Minibinder design against a Microcoleus pentapeptide repeat protein

The target is a pentapeptide repeat-containing protein from Microcoleus, and the sequence used here may be only one domain of it.

Target sequence: MRFDRHSLRQASLANADLPGADLREVNFREANLSGANLSGAALWQANLQGANLTQVNLIHSPFDGANLKNATVVGVIWVDGSIQ

Starting minibinder, 93 residues: SLSPEERRARQRRRYLRVAEEAQAEMQELLARYQEIRDTGDEEAVAEMQDYVREQHREAAERLLRAAAGNPELSAHAERLIRKVGSFLDNLFN

The predicted pose of the binder on its target:
Amino acid sequence: MRFDRHSLRQASLANADLPGADLREVNFREANLSGANLSGAALWQANLQGANLTQVNLIHSPFDGANLKNATVVGVIWVDGSIQ
Amino acid sequence: SLSPEERRARQRRRYLRVAEEAQAEMQELLARYQEIRDTGDEEAVAEMQDYVREQHREAAERLLRAAAGNPELSAHAERLIRKVGSFLDNLFN
């Protein structure tokens, strides 16, 4: 699923199921992504400034160049007991 | 004596425990970092950032030791270490 260059500023995406989504350069500034499944999602250069990433799943998610300034990052998940 | 397959399976289980423990530790550190960031004390934030990076380096060493001699686990450890390091770089900008 592809969202590149879209604005989702302040979007309500709590618990969203977005595995493998193309989110490159998406504007998530101040969005609520708490509990979202972003496993394998592409977040390169996404703007996550001030976003709520509480308990977000980032397993296998490239985010080079993403802006995480002031994001809420409690409970972020990078590993799940599998080897990949 | 253990077969090579049994030895690799035991190593994989031990490695995953180390990785999960390192993740739990980092999650606690980031929760503390967030509390400090909310105070607005820039010096305390910088000190906590340095501490988190030090703990990340120490966790990386444990992961690499647990993976030693196993190419699949070593590759996973390297990817995980880089991923968390990049996450911290992007967070601490």

The site lies in the loops at the C-terminal end of the target sequence, from Leu58 to Gln84. It offers hydrophobic side chains, including Leu58, Phe63, Leu68, Val73, Trp78 and Ile83, along with backbone groups available for hydrogen bonding. The binder meets it with helices 1 and 3.

All structures and outcomes here come from computer prediction, not from an assay. Each mutant is made from the best design so far and compared with it.

Mutant 1. N93R, in the loop at the binder's C-terminus, leaves predicted affinity about the same. Asn93 only grazes target Asn67 and Lys69, whereas the longer arginine hydrogen-bonds to the backbone of Gly65 and Ala66. Elsewhere, binder Arg79 loses its hydrogen bond to target Gln84, which may offset any gain. The change is not kept.

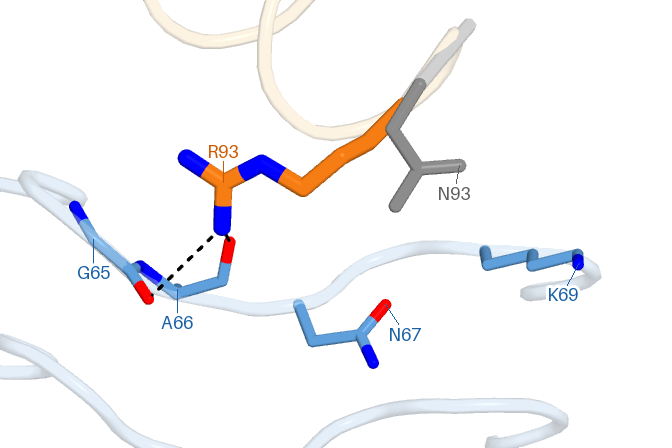
N93R, with the old side chain in gray, the new one in orange, and target Gly65, Ala66, Asn67 and Lys69 in blue. The close-ups each come from a single predicted structure, whose polar contacts are dashed; only those that persist from model to model count as bonds in the text.

Mutant 2. With N90V, in helix 3, predicted affinity falls. Asn90 hydrogen-bonds to the backbone of target Phe63, touches Ala66 and Leu68, and makes a backbone-to-backbone hydrogen bond with Leu68. Valine retains only the nonpolar contact with Leu68, and binder Leu80 also loses touch with target Trp78. In this setting, valine seems to return too little for what is lost, so Asn90 stays.

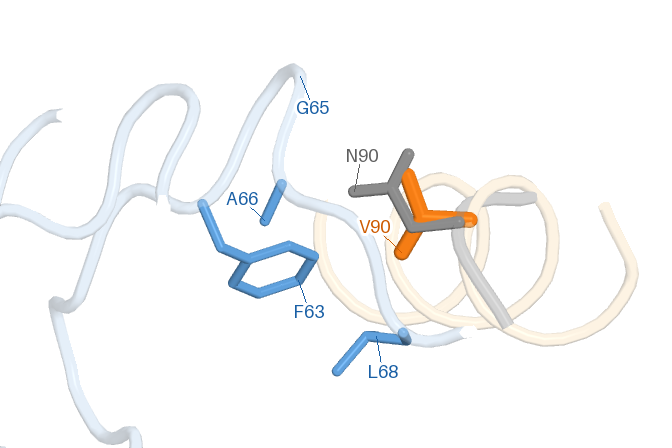
N90V beside target Phe63, Gly65, Ala66 and Leu68.

Mutant 3. K83H, also in helix 3, is predicted to be advantageous. Lys83 hydrogen-bonds to the backbone of target Leu58 and Ser61 and lies along Leu58, Phe63 and Trp78. Histidine keeps the bond to Leu58 and rests against Ser61 and Phe63. Its contacts are no more extensive, but a compact, mostly neutral ring may suit this aromatic neighborhood better than a flexible, charged chain. His83 is carried forward.

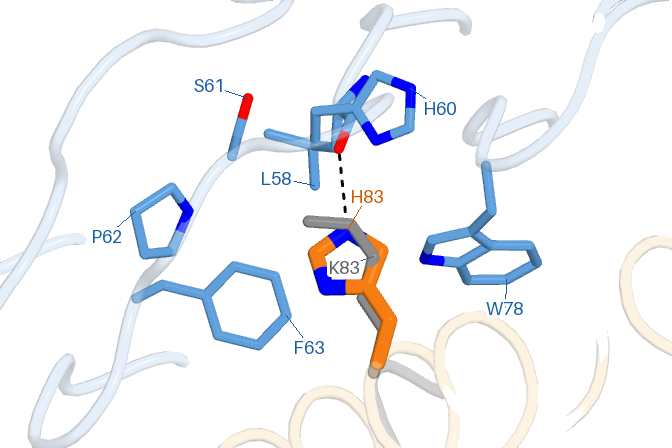
K83H among target Leu58, His60, Ser61, Pro62, Phe63 and Trp78.

Mutant 4. Predicted affinity rises with N90L. In the His83 design, Asn90 hydrogen-bonds to the backbone of target Phe63 and touches Leu68. Leucine gives up that bond and makes nonpolar contact with both residues, while binder Phe87 loses its contact with target Val76. Covering the two hydrophobic side chains is probably worth more than the hydrogen bond. Leu90 joins His83 in the best design so far.

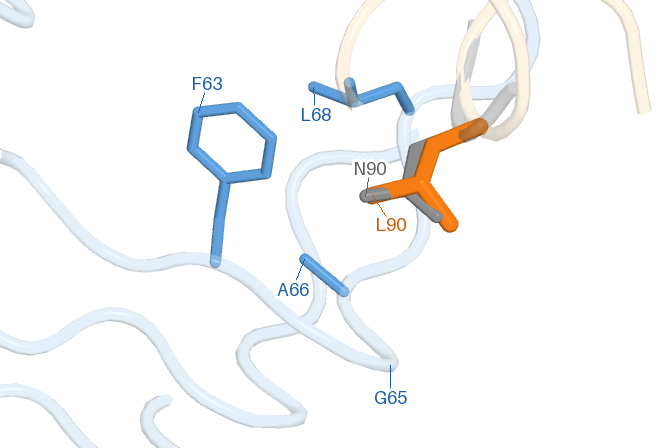
N90L with target Phe63, Gly65, Ala66 and Leu68.

Mutant 5. L90V is predicted to be tolerated. Leucine touches target Phe63 and Leu68, and the shorter valine touches Ala66 and Leu68 instead. Valine is therefore not unsuitable in itself, despite mutant 2. The background now includes His83, and valine reaches Ala66 as it did not before, so its value may depend on its surroundings. With no clear gain, Leu90 is retained.

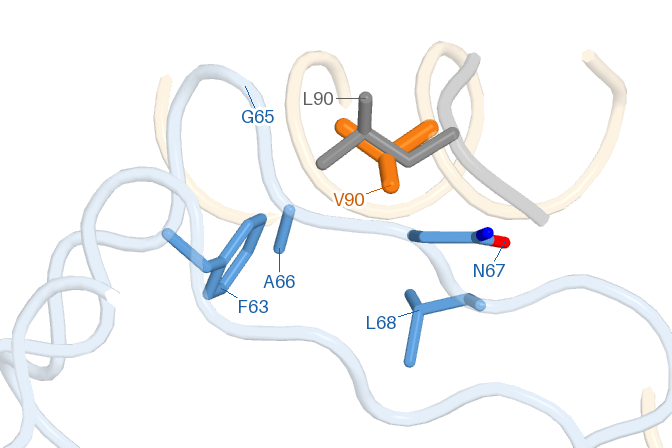
L90V near target Phe63, Gly65, Ala66, Asn67 and Leu68.

Mutant 6. A31W, in helix 1, has little effect on predicted affinity. Ala31 scarcely reaches target Val74, while the large indole of tryptophan settles against it. An isolated nonpolar contact, probably at the rim of the interface, seems to add little, and the change is not adopted.

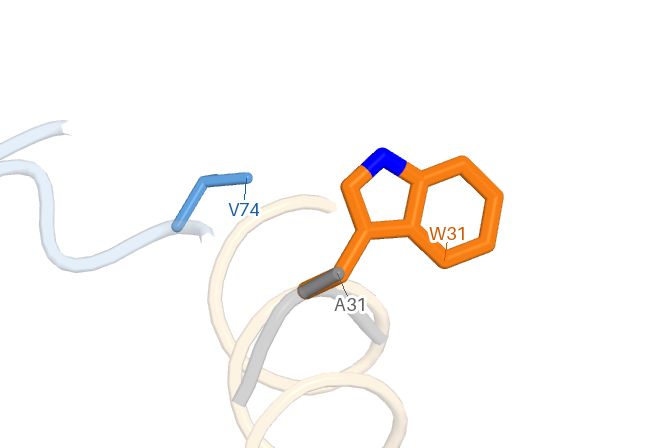
A31W next to target Val74.

Mutant 7. Predicted affinity holds steady with E72D, in helix 3. Glutamate and the shorter aspartate both make only glancing contact with target Ile83. The negative charge is preserved and there is little contact to lose, which fits the outcome. Glu72 stays.

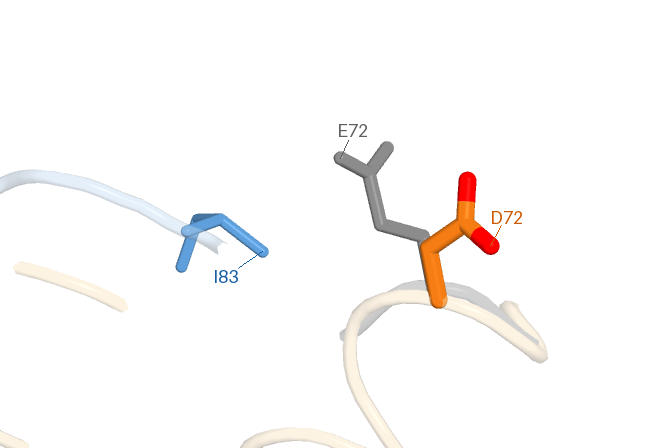
E72D beside target Ile83.

Mutant 8. E72R is predicted to be neutral. Arginine reverses the charge and lies against target Ile83, which glutamate only brushes. Neither the new contact nor the opposite charge makes a clear difference, suggesting that this position contributes little to the interface. The change is not kept.

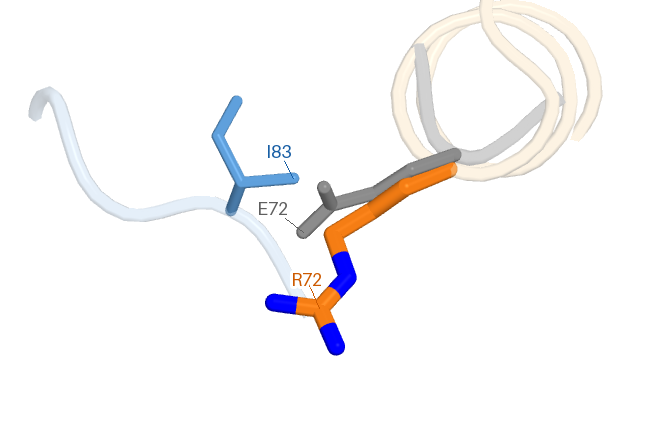
E72R beside target Ile83.

Mutant 9. L16Q, in helix 1, leaves predicted affinity much as it is. Leu16 rests on target Gly81, and glutamine touches both Gly81 and Ile83. A polar side chain of similar size can apparently cover this spot as well as a hydrophobic one, perhaps because it is partly open to solvent. Leu16 remains.

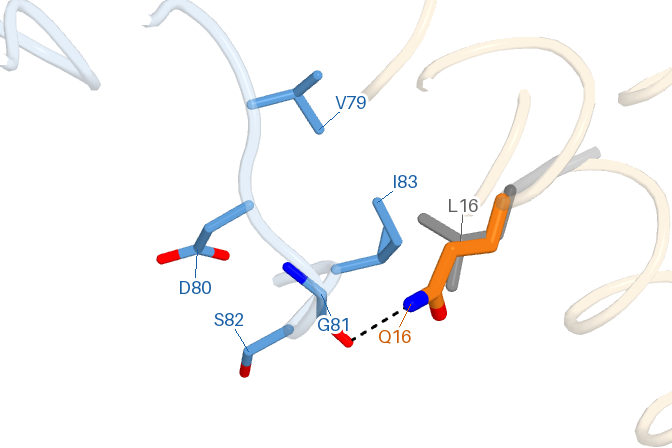
L16Q alongside the target stretch from Val79 to Ile83.

Mutant 10. V84H, in helix 3, is predicted to be tolerated. Valine and histidine both sit against target Trp78. There appears to be room for a larger, more polar ring, and the contact with the indole survives, but nothing is gained. Val84 is retained.

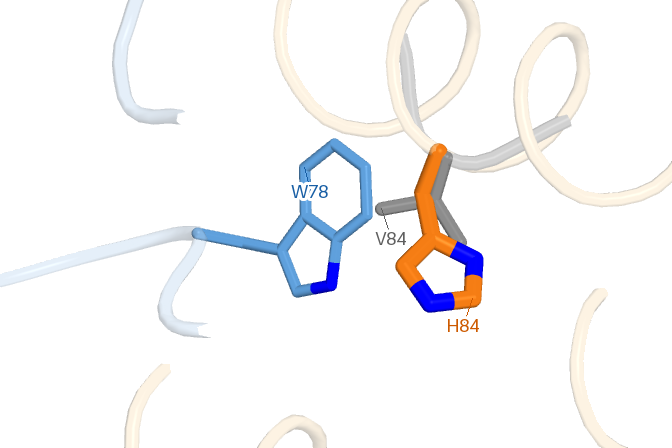
V84H against target Trp78.

Mutant 11. Predicted affinity falls sharply with F87W, in helix 3. Phe87 sits in a hydrophobic cluster of target Leu58, Phe63, Leu68, Val73 and Trp78. Tryptophan touches all of these plus Val76, and new contacts form between binder Gln23 and target Ile77 and between binder Ser86 and target Phe63. These additions do not explain the fall. The indole may be too bulky, or its polar NH poorly accommodated, so Phe87 stays.

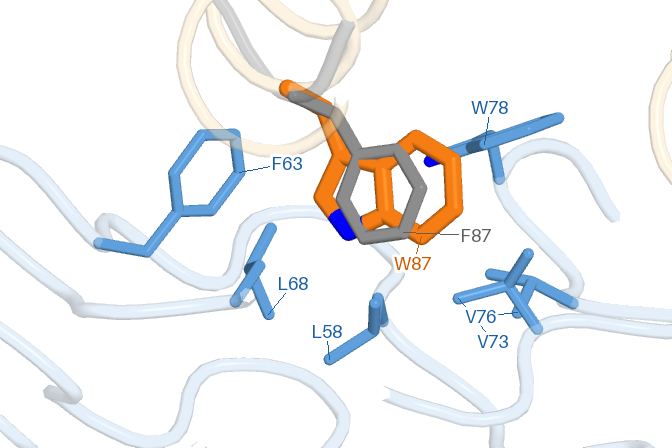
F87W among target Leu58, Phe63, Leu68, Val73, Val76 and Trp78.

Mutant 12. E20L, in helix 1, raises predicted affinity. Glu20 only skims target Gly81, whereas leucine lies against Val79 and Asp80, and binder Leu80 gains contact with Val79 too. The likely benefit is better burial of Val79, possibly helped by removing a negative charge near target Asp80. The best design so far now carries Leu20, His83 and Leu90.

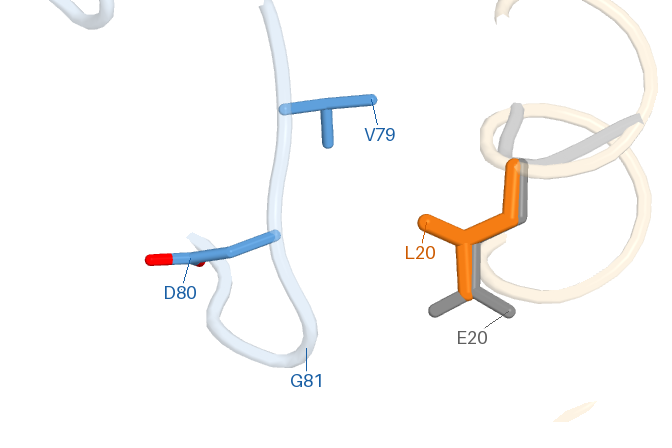
E20L with target Val79, Asp80 and Gly81.

Mutant 13. Q23E, in helix 1, is predicted to be severely damaging. Like glutamine, glutamate touches target Trp78 and Val79 and is modelled with hydrogen bonds to their backbone. However, it lacks the amide NH2 donor and puts a charge where shedding water is probably costly. Binder Ala19 gains contact with target Val79, but binder Arg12 and Leu73 lose target Ile83, and binder Leu20 loses target Asp80. Gln23 is kept.

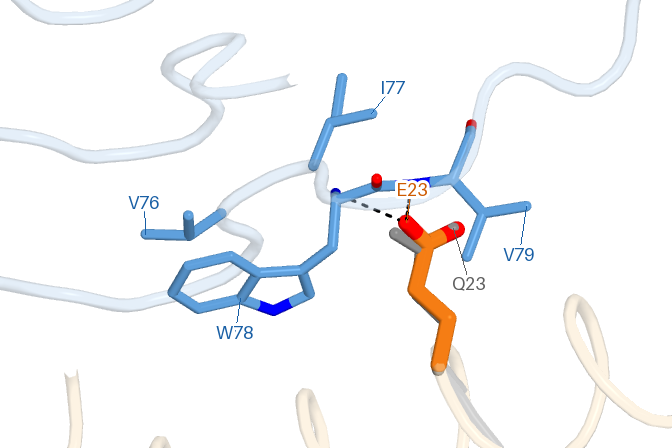
Q23E beside target Val76, Ile77, Trp78 and Val79.

Mutant 14. L20I lowers predicted affinity. Both isomers touch target Val79 and Asp80. Elsewhere, binder His83 loses contact with target Ser61 and binder Glu72 gains contact with target Ile83. The contacts give no clear explanation, although isoleucine branches closer to the backbone and may fit the helix or the target surface less well. Leu20 stays.

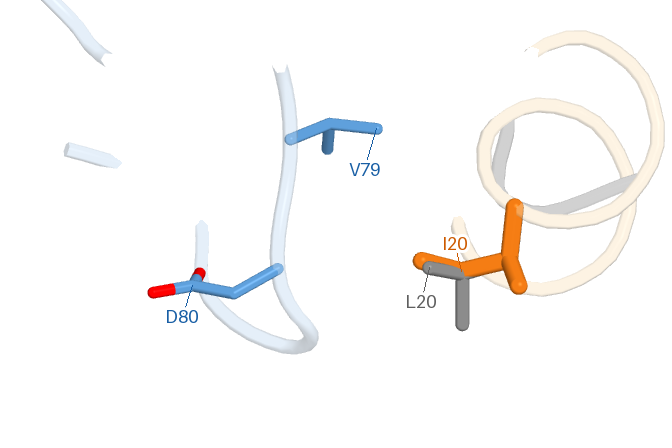
L20I against target Val79 and Asp80.

Mutant 15. Predicted affinity is essentially unchanged by R37I, in helix 1. Arg37 touches target Asn70 and hydrogen-bonds to the backbone of Ala71, while isoleucine makes no lasting contact. Binder Gln34 also loses its hydrogen bond to target Val73 but gains contact with Val74, and binder Leu90 picks up target Ala66. The polar contacts at this end seem dispensable, or else the new ones compensate. The change is not adopted.

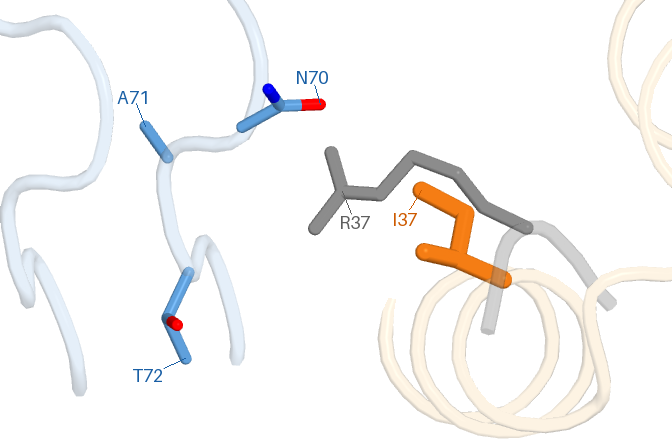
R37I near target Asn70, Ala71 and Thr72.

Mutant 16. H76E, in helix 3, is predicted to be damaging. His76 rests against target Ile83, but glutamate finds no consistent partner. Binder Arg12 and Tyr15 lose Ile83 as well, and binder Leu20 shifts from target Asp80 to Gly81. New contacts from binder Ala19 to target Val79 and binder Met26 to target Trp78 do not make up for this. The histidine ring probably helps hold the target's tail in place, and it is retained.

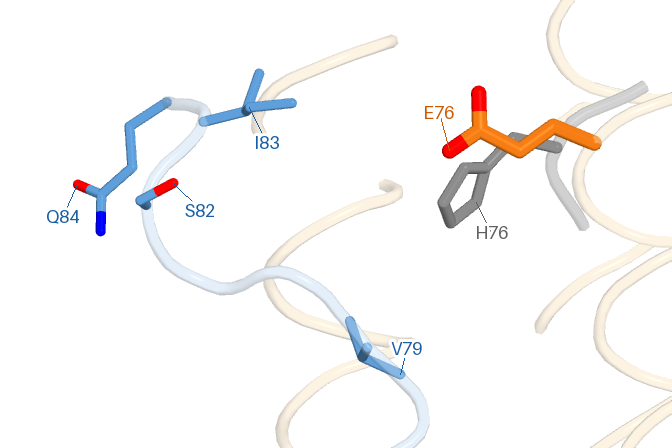
H76E with target Val79, Ser82, Ile83 and Gln84.

Mutant 17. With F87Y, predicted affinity falls steeply. Tyrosine touches the same target residues as phenylalanine: Leu58, Phe63, Leu68, Val73 and Trp78. Around it, binder Leu30 loses target Val73 and binder His83 loses target His60, while binder Leu20 and Leu90 adjust their contacts. The added hydroxyl probably lacks room or a hydrogen-bonding partner. As with tryptophan, extra bulk and a polar group appear to suit this cluster badly, and Phe87 remains.

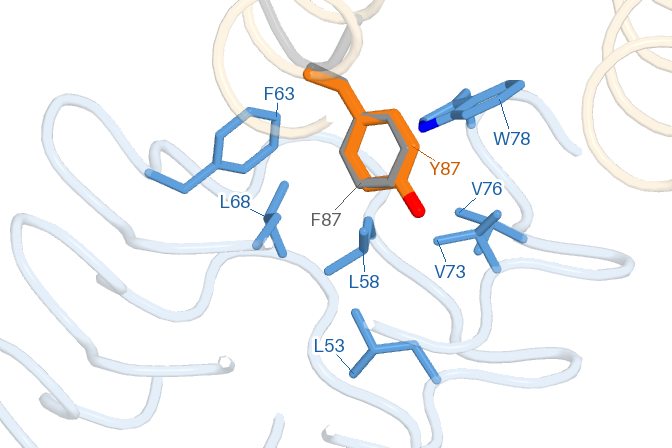
F87Y among target Leu53, Leu58, Phe63, Leu68, Val73, Val76 and Trp78.

Mutant 18. V84A reduces predicted affinity. Val84 touches target Trp78, but alanine is too short to maintain that contact. Since histidine reaches the indole and is tolerated, this position seems to need enough bulk to meet Trp78 more than any particular chemistry. Val84 stays.

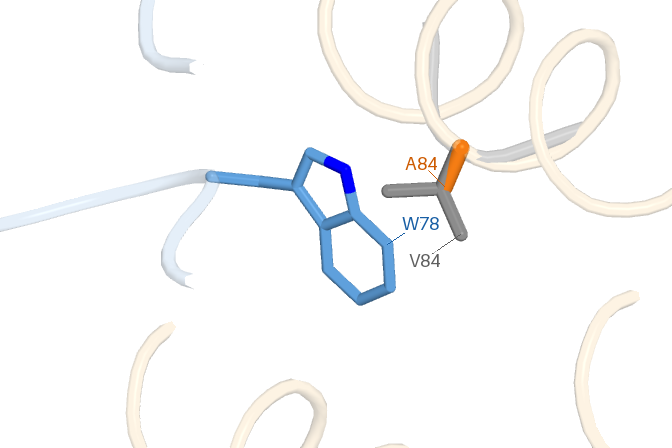
V84A beside target Trp78.

Mutant 19. E72V is predicted to be tolerated. Valine, like glutamate, hardly reaches target Ile83, and the only new contact is between binder Leu90 and target Ala66. Acidic, basic and nonpolar side chains all fare alike here, as expected of a peripheral position. The change is not kept.

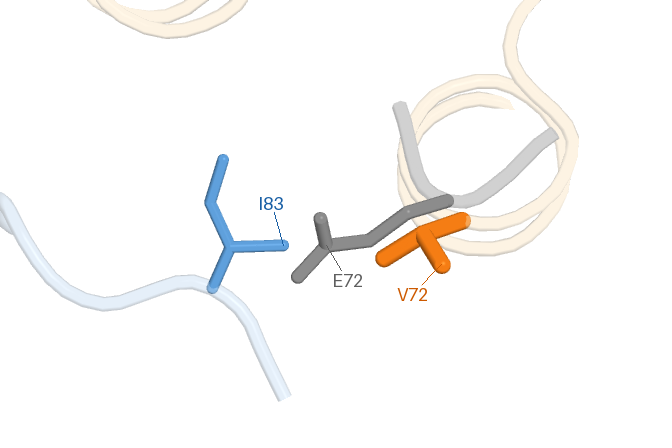
E72V beside target Ile83.

The best design overall is mutant 12, which combines E20L, K83H and N90L. Its predicted affinity is far higher than that of the starting design, and its interface is modelled with confidence.

Final sequence: SLSPEERRARQRRRYLRVALEAQAEMQELLARYQEIRDTGDEEAVAEMQDYVREQHREAAERLLRAAAGNPELSAHAERLIRHVGSFLDLLFN

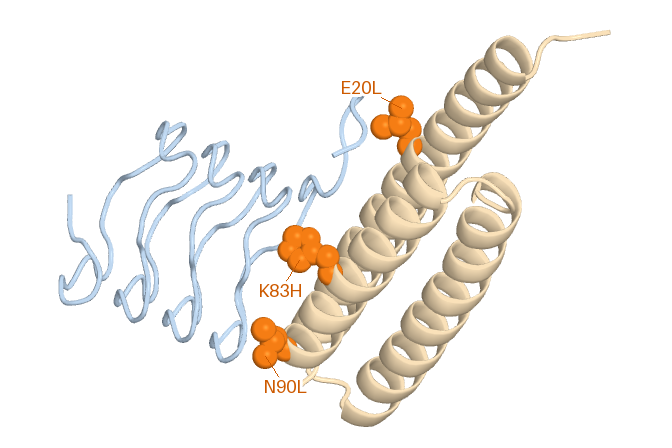
The final complex, with the target in pale blue, the binder in pale orange and the side chains that differ from the start as orange spheres.

The predictions favor a binder that fits the target's hydrophobic surface closely and meets its backbone with a neutral amide at position 23. On helix 3, binder Phe87 fills the cluster of target Leu58, Phe63, Leu68, Val73 and Trp78. Next to it, the predictions prefer histidine to lysine at binder position 83, and a nonpolar residue at 90, where leucine and valine do about equally well alongside His83. Binder position 84 needs enough bulk to reach target Trp78, and His76 supplies a ring against target Ile83. On helix 1, Gln23 hydrogen-bonds to the backbone of target Trp78 and Val79, and leucine at 20 covers Val79 better than glutamate does.

The predictions argue most strongly against tryptophan or tyrosine at binder position 87 and glutamate at 23. They also disfavor glutamate at 76, alanine at 84, isoleucine in place of Leu20, and valine at 90 while Lys83 is present. Binder positions 16, 31, 37, 72 and 93 accept the changes tried without a predicted gain, so an added contact is not by itself a sign of a better design.